Nanobody edits against the Ribonuclease R S1 motif domain

The target is the S1 motif domain of Ribonuclease R from Vibrio cholerae serotype O1.

Target sequence: GEELEGVVANVTSFGFFVRLTELHIDGLVHISTLANDYYHYDPIGQRLVGESFGAIYRLGDAVKVKVLAVNLDDRQIDFELV

Starting nanobody: QWQLVESGGGLVQAGGSLRLSCTASGFTVSTKLMAWYRQTAGNEREWVAFINPEGITNYAKSVKGRFTISRDNAKNTVYLQMNSLKPEDTAVYYCATISYRSEDGEVTEYWGQGTPVTVSS

Predicted starting complex, target first:
Amino acid sequence: GEELEGVVANVTSFGFFVRLTELHIDGLVHISTLANDYYHYDPIGQRLVGESFGAIYRLGDAVKVKVLAVNLDDRQIDFELV
Amino acid sequence: QWQLVESGGGLVQAGGSLRLSCTASGFTVSTKLMAWYRQTAGNEREWVAFINPEGITNYAKSVKGRFTISRDNAKNTVYLQMNSLKPEDTAVYYCATISYRSEDGEVTEYWGQGTPVTVSS
Repeated sequence: GEELEGVVANVTSFGFFVRLTELHIDGLVHISTLANDYYHYDPIGQRLVGESFGAIYRLGDAVKVKVLAVNLDDRQIDFELV
Repeated sequence: QWQLVESGGGLVQAGGSLRLSCTASGFTVSTKLMAWYRQTAGNEREWVAFINPEGITNYAKSVKGRFTISRDNAKNTVYLQMNSLKPEDTAVYYCATISYRSEDGEVTEYWGQGTPVTVSS
């Protein structure tokens, strides 16, 4: 339940990966958990851009996240934005 | 050995409906972000719908209100119910997911072979 600080380390059409500031661990923020909008993937700009409300998530952005799920078998962590 | 197999595509008249299925092997669909994409000739694939492990969904604007993504965990299958189909929905539809490792951020995308949908006037 704790808020964690991180940076956007990779952007894909599925969402974006956040690298935690204190740990070298990446987790996925799924596109489906983002604010109620339609997101366009811009591979040149390395960003997801919301159509209606203009939210932008791009490589290098500072973000705060909470852990949404941990899959130990696949060694994956999913985050949600705070 | 993650695999995704789509089915249910075909020819349908405008205004009609189809349900696409995507059956997964090697992983459990309820633990992953699952997606449908589509591709028309000469264009890049575009996302259509997503569902995450919590059941939260998101849709492309062009299909919102007409398409529904869902899953049946007992069958390890994701569906795309497509209603009120338009000629513009003609495309090859792909089921997709990703695998990644949190310790190094390595990402692998997994795609099905695609199922063609043709919507005629």

All structures and binding effects here are computed predictions, so experiments could show something different.

1. The edit p.Ile98Tyr (numbering is sequential along each chain) replaces a CDR3 isoleucine that rests against the target's Phe14, Phe17 and Leu28. With this edit, the binder's predicted affinity falls sharply. The mutant cannot be placed reliably on the target, so its contacts are unknown. A long, rigid phenol probably does not fit the hydrophobic space that isoleucine fills. The starting nanobody remains the working design.

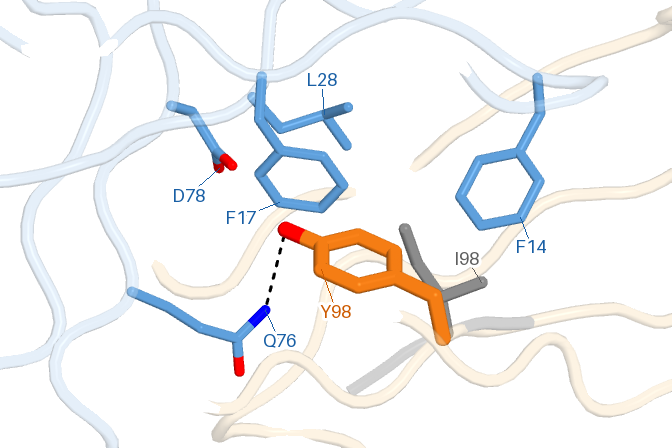
Close-up of p.Ile98Tyr, with the old side chain in gray, the new one in orange, and target residues including Phe14, Phe17 and Leu28 in blue. In every panel, a dashed line is a polar contact in that particular model; some don't hold up in repeat predictions, and the text doesn't count them.

2. In p.Ser102Leu, CDR3 gives up a serine whose side chain hydrogen-bonds to the backbone of target Asp26 and Ile77, while its own backbone pairs with that of target Asp26 and Arg75. Built from the working design, this mutant is predicted to be the weaker binder. No dependable bound structure emerges. Leucine has no hydroxyl to offer the target backbone, which may explain the loss. Ser102 stays.

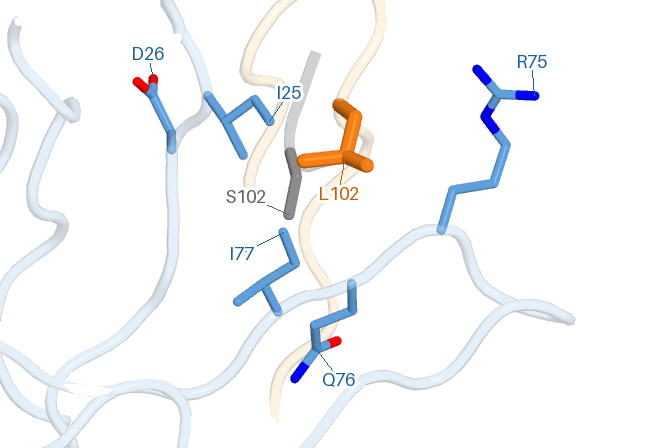
The p.Ser102Leu site with target Ile25, Asp26, Arg75, Gln76 and Ile77.

3. The edit p.Asn52His changes a CDR2 asparagine that lies against target His30. The prediction flags a possible affinity gain. The new histidine only grazes His30, but binder Phe50 picks up contacts with target His30 and Ser32, and binder Trp47 also reaches Ser32. Binder Tyr37 loses a hydrogen bond to target Ser13. The gain may come from better seating of the neighboring aromatics more than from the histidine's own contact. His52 enters the working design.

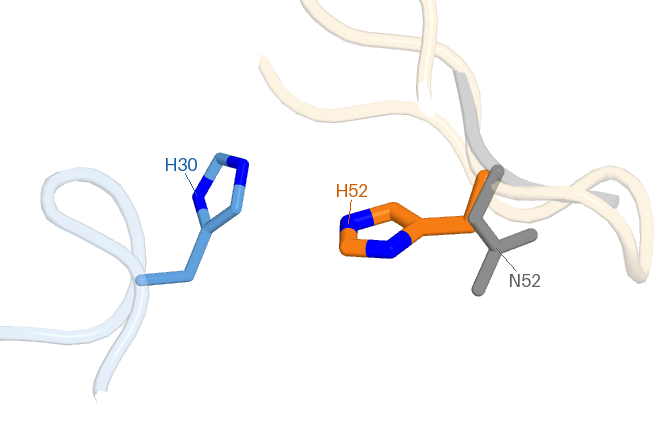
The p.Asn52His site with target His30.

4. With p.Tyr100Gln, an amide replaces a CDR3 ring that lies on target Phe17, Leu28 and Gln76. The tyrosine also hydrogen-bonds to target Asp78 and the Ile77 backbone, and through its own backbone to Gln76. The edit is expected to render the binder far less potent at binding than the working design. Its bound position is unresolved, but glutamine probably cannot both cover the hydrophobic surface and reach those polar partners. Tyr100 is retained.

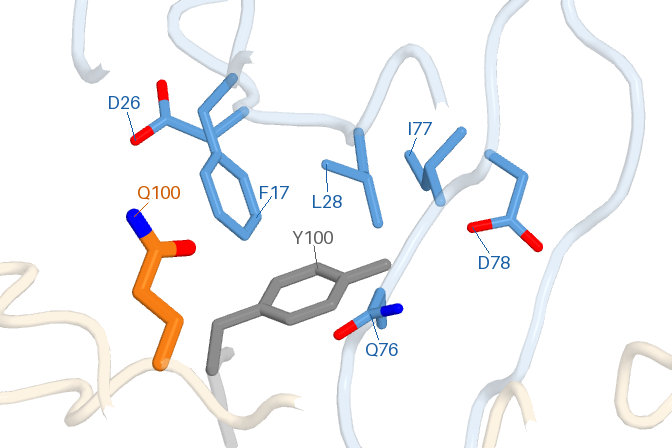
Target Phe17, Leu28, Gln76, Ile77 and Asp78 around p.Tyr100Gln.

5. The edit p.Ala35Leu enlarges a CDR1 alanine that touches target Phe14. For this mutant, the modelled interface binds much worse, and no trustworthy complex is obtained. Phe14 is already surrounded by binder residues such as Leu33, Phe50 and Ile98, so leucine likely takes up room that the target's ring needs. The edit is dropped.

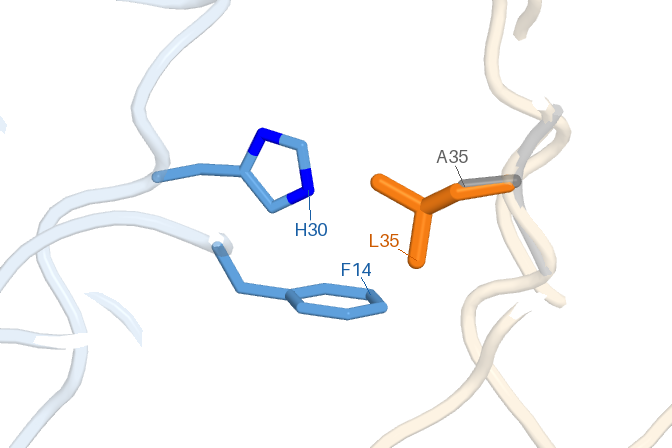
The p.Ala35Leu site with target Phe14 and His30.

6. In p.Glu109Asn, a shorter, neutral residue replaces a CDR3 glutamate that contacts target Ser13 and Phe14 and hydrogen-bonds to the side chain and backbone of Ser13. Modified this way, the binder drops steeply in computed affinity. The new contacts cannot be assigned. Asparagine may be too short to reach Ser13, and its amide is a weaker hydrogen-bond acceptor than a carboxylate. Glu109 stays.

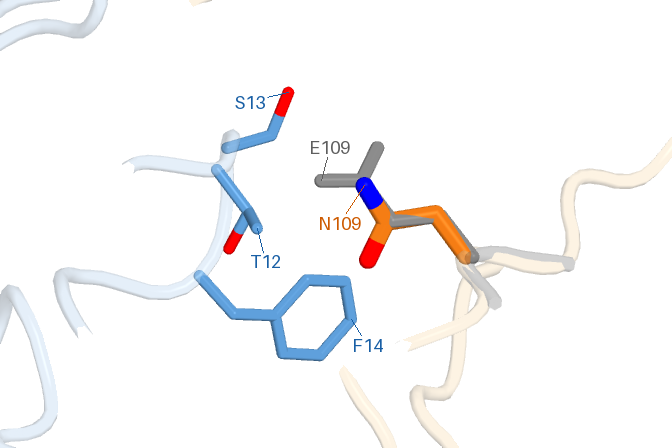
Target Thr12, Ser13 and Phe14 around p.Glu109Asn.

7. The edit p.Lys32His replaces a CDR1 lysine that forms a salt bridge with target Asp74. Set against the working design it comes from, the mutant is the weaker binder in the prediction. His32 makes a hydrogen bond to Asp74 instead. Elsewhere, binder His52 gains a hydrogen bond to target His30, while binder Trp47 loses contact with target Ile31 and Ser32. Histidine is mostly uncharged, and the new bonds probably do not repay the lost charge pair and packing. Lys32 is kept.

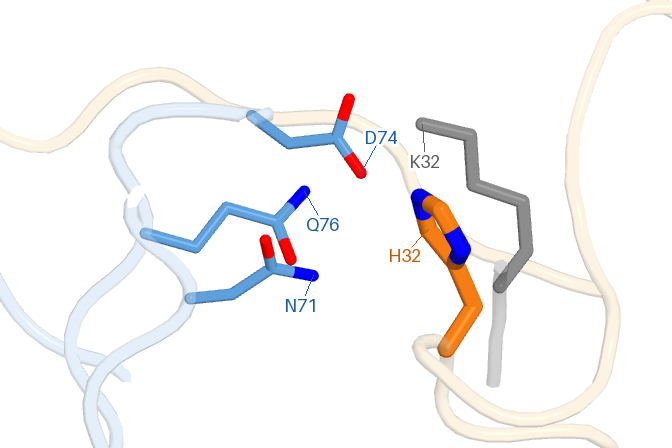
The p.Lys32His site with target Asn71, Asp74 and Gln76.

8. With p.Gly105Ile, a branched side chain is added to a CDR3 position that only brushes target Arg19 and Asp26. The computed result flags a possible affinity loss. Isoleucine does settle against target Ala9, Asn10 and Asp26, so the added contacts do not explain the outcome. The loop may need glycine's backbone freedom, or covering polar groups with hydrocarbon may be costly. Gly105 remains.

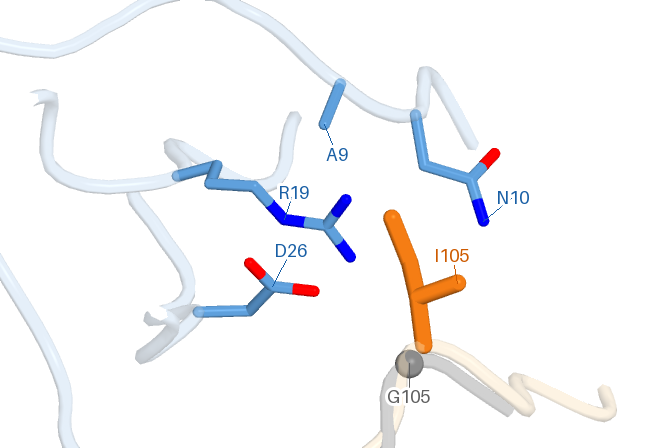
Target Ala9, Asn10, Arg19 and Asp26 around p.Gly105Ile.

9. The edit p.Ala35Phe puts an aromatic ring where the CDR1 methyl group meets target Phe14. It is predicted to leave the binder much less potent at binding than the working design. No credible binding arrangement is found. Although aromatic rings can stack, this result and the leucine mutant together suggest that there is room here only for a small side chain. Ala35 stays.

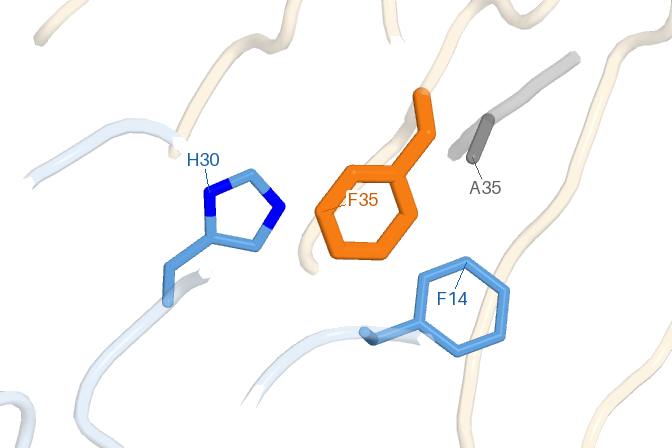
The p.Ala35Phe site with target Phe14 and His30.

10. In p.Leu33Ile, a CDR1 leucine lying against target Phe14 and His30 becomes its isomer. This mutant's interface is predicted to bind better. Ile33 touches the same target residues, and binder Tyr37 loses its contact with Phe14, so the contacts offer no clear explanation. Branching closer to the backbone may hold the side chain in a shape that better matches the target's rings. Ile33 joins His52 in the working design.

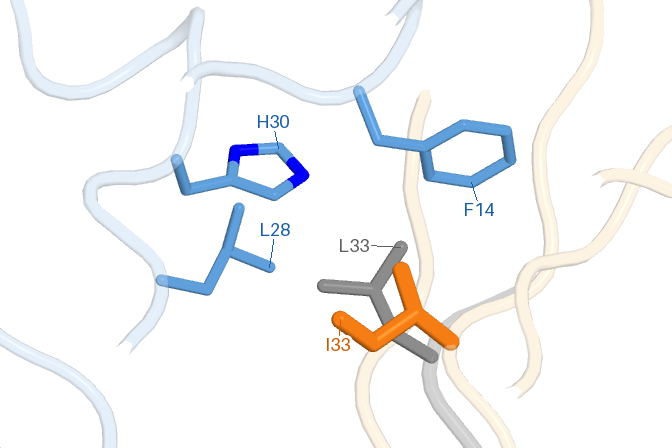
Target Phe14, Leu28 and His30 around p.Leu33Ile.

11. The edit p.Phe50Asn removes a CDR2 ring that spans target Phe14, His30, Ile31 and Ser32. Through this change, the binder's expected affinity falls a long way. Where the mutant would sit is uncertain. A small polar amide probably leaves a gap where the phenyl ring supplies broad, nonpolar packing. Phe50 is retained.

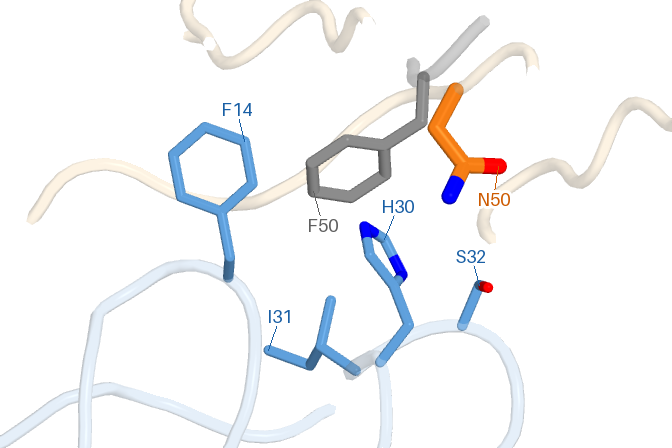
The p.Phe50Asn site with target Phe14, His30, Ile31 and Ser32.

12. With p.Ser102Val, a small hydrophobic residue replaces the CDR3 serine that touches target Gln76 and Ile77 and bonds through its hydroxyl to the backbone of target Asp26 and Ile77. Made from the working design, the mutant is modelled as much the weaker binder. Valine keeps the backbone pairing and contacts target Ile25, Asp26, Arg75, Gln76 and Ile77, but the hydroxyl's bonds are gone. Binder Tyr37 regains target Phe14, and binder Tyr100 regains a hydrogen bond to the Ile77 backbone. As with leucine, hydrocarbon seems a poor substitute for a polar partner to the target backbone. The edit is not kept.

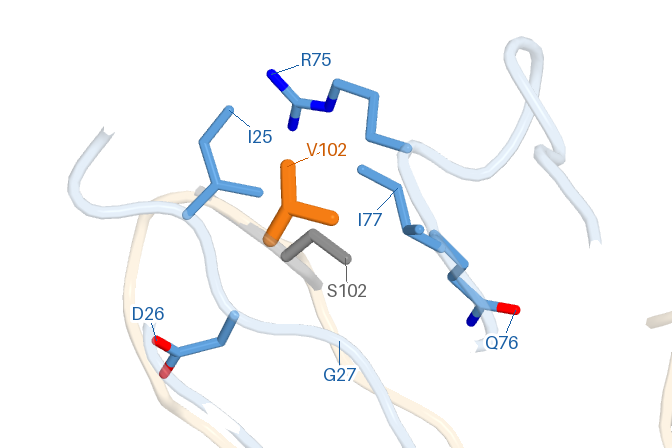
Target Ile25, Asp26, Arg75, Gln76 and Ile77 around p.Ser102Val.

13. The edit p.His52Ala trims the CDR2 histidine, which in the current working design rests against target His30. The prediction flags a possible large loss of affinity. The mutant has no well-defined bound position. Given that histidine also outperforms asparagine, a ring here may help both to meet His30 and to support nearby binder residues, which a methyl group is unlikely to do. His52 stays.

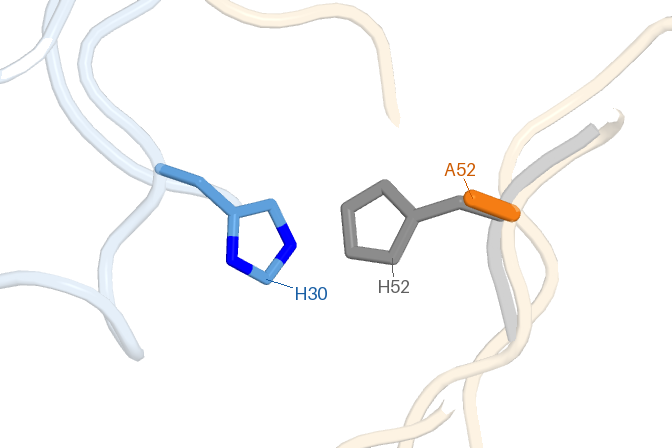
The p.His52Ala site with target His30.

14. The edit p.Tyr100Gln recurs, now alongside binder Ile33. Here the tyrosine lies on target Phe17, Leu28 and Gln76, with a side-chain hydrogen bond to target Asp78 and a backbone one to Gln76. The edit is predicted to make the binder far less potent at binding than the working design. Again no reliable complex results, which supports the inference that this site needs the ring, its hydroxyl or both. Tyr100 remains.

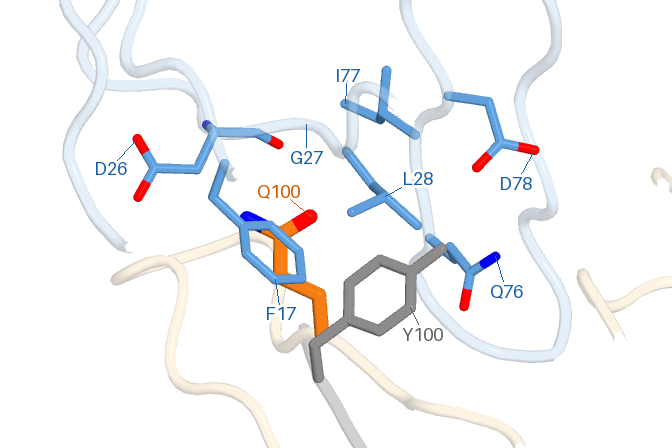
Target Phe17, Leu28, Gln76 and Asp78 around p.Tyr100Gln.

15. In p.Glu109Asp, the CDR3 acid that hydrogen-bonds to target Ser13 and touches target Phe14 is shortened by a methylene group. The mutant's computed interface binds far worse, and its contacts cannot be established. Aspartate keeps the charge yet fares poorly, as asparagine does, so reach is probably what both lack. Glu109 is kept.

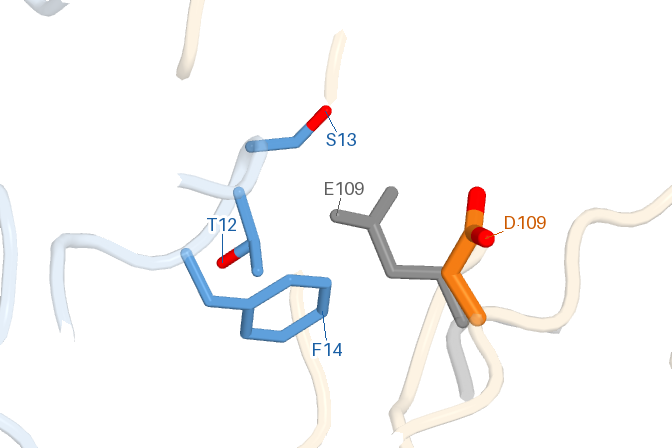
The p.Glu109Asp site with target Thr12, Ser13 and Phe14.

16. The edit p.Glu103Asp shortens another CDR3 acid, which lies against target Arg75 and forms a salt bridge with it. With this modification, the binder's predicted affinity rises. Asp103 keeps both the packing and the salt bridge, so the contacts do not account for the gain. A shorter side chain may give up less freedom in making the same ion pair. Asp103 is carried forward.

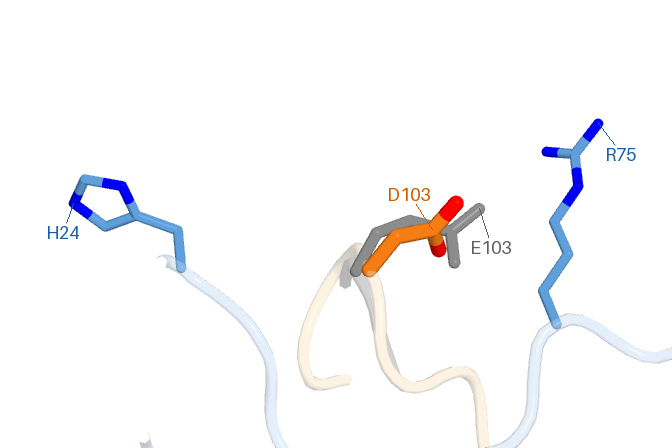
The p.Glu103Asp site with target His24 and Arg75.

The best design overall carries p.Leu33Ile, p.Asn52His and p.Glu103Asp. It is predicted to bind far better than the starting nanobody, and its interface is modelled with confidence.

Final sequence: QWQLVESGGGLVQAGGSLRLSCTASGFTVSTKIMAWYRQTAGNEREWVAFIHPEGITNYAKSVKGRFTISRDNAKNTVYLQMNSLKPEDTAVYYCATISYRSDDGEVTEYWGQGTPVTVSS

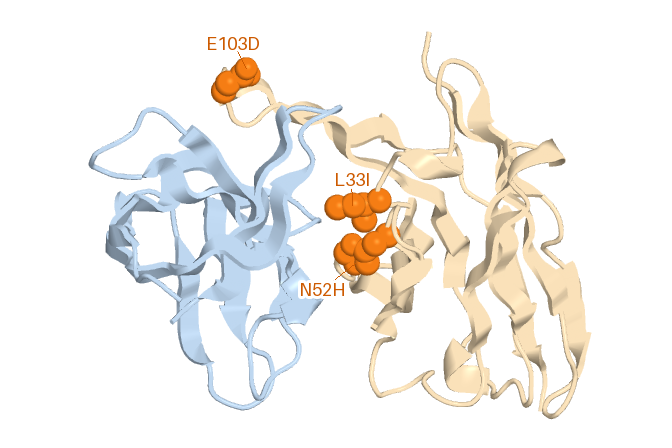
The whole final complex, with the target in pale blue, the binder in pale orange and the side chains that differ from the start as orange spheres.

The predictions favor a binder that fits closely around target Phe14 and covers the neighboring Phe17, Leu28 and His30. On the binder, that means a small residue at 35, isoleucine at 33 and 98, and rings at Phe50, His52 and Tyr100. Binder Trp47 extends the interface to target Ile31, Ser32 and Tyr38, though no mutant tests it.

Around this core, the predictions favor polar side chains of particular lengths: serine at 102 for the target backbone at Asp26 and Ile77, glutamate at 109 to reach target Ser13, and aspartate at 103 for target Arg75. Lysine is preferred to histidine at binder position 32, although its salt bridge is absent from the final model. The binder changes to avoid are added bulk at 35, 98 or 105, loss of the ring at 50, 52 or 100, hydrophobic residues at 102, and a shorter side chain at 109.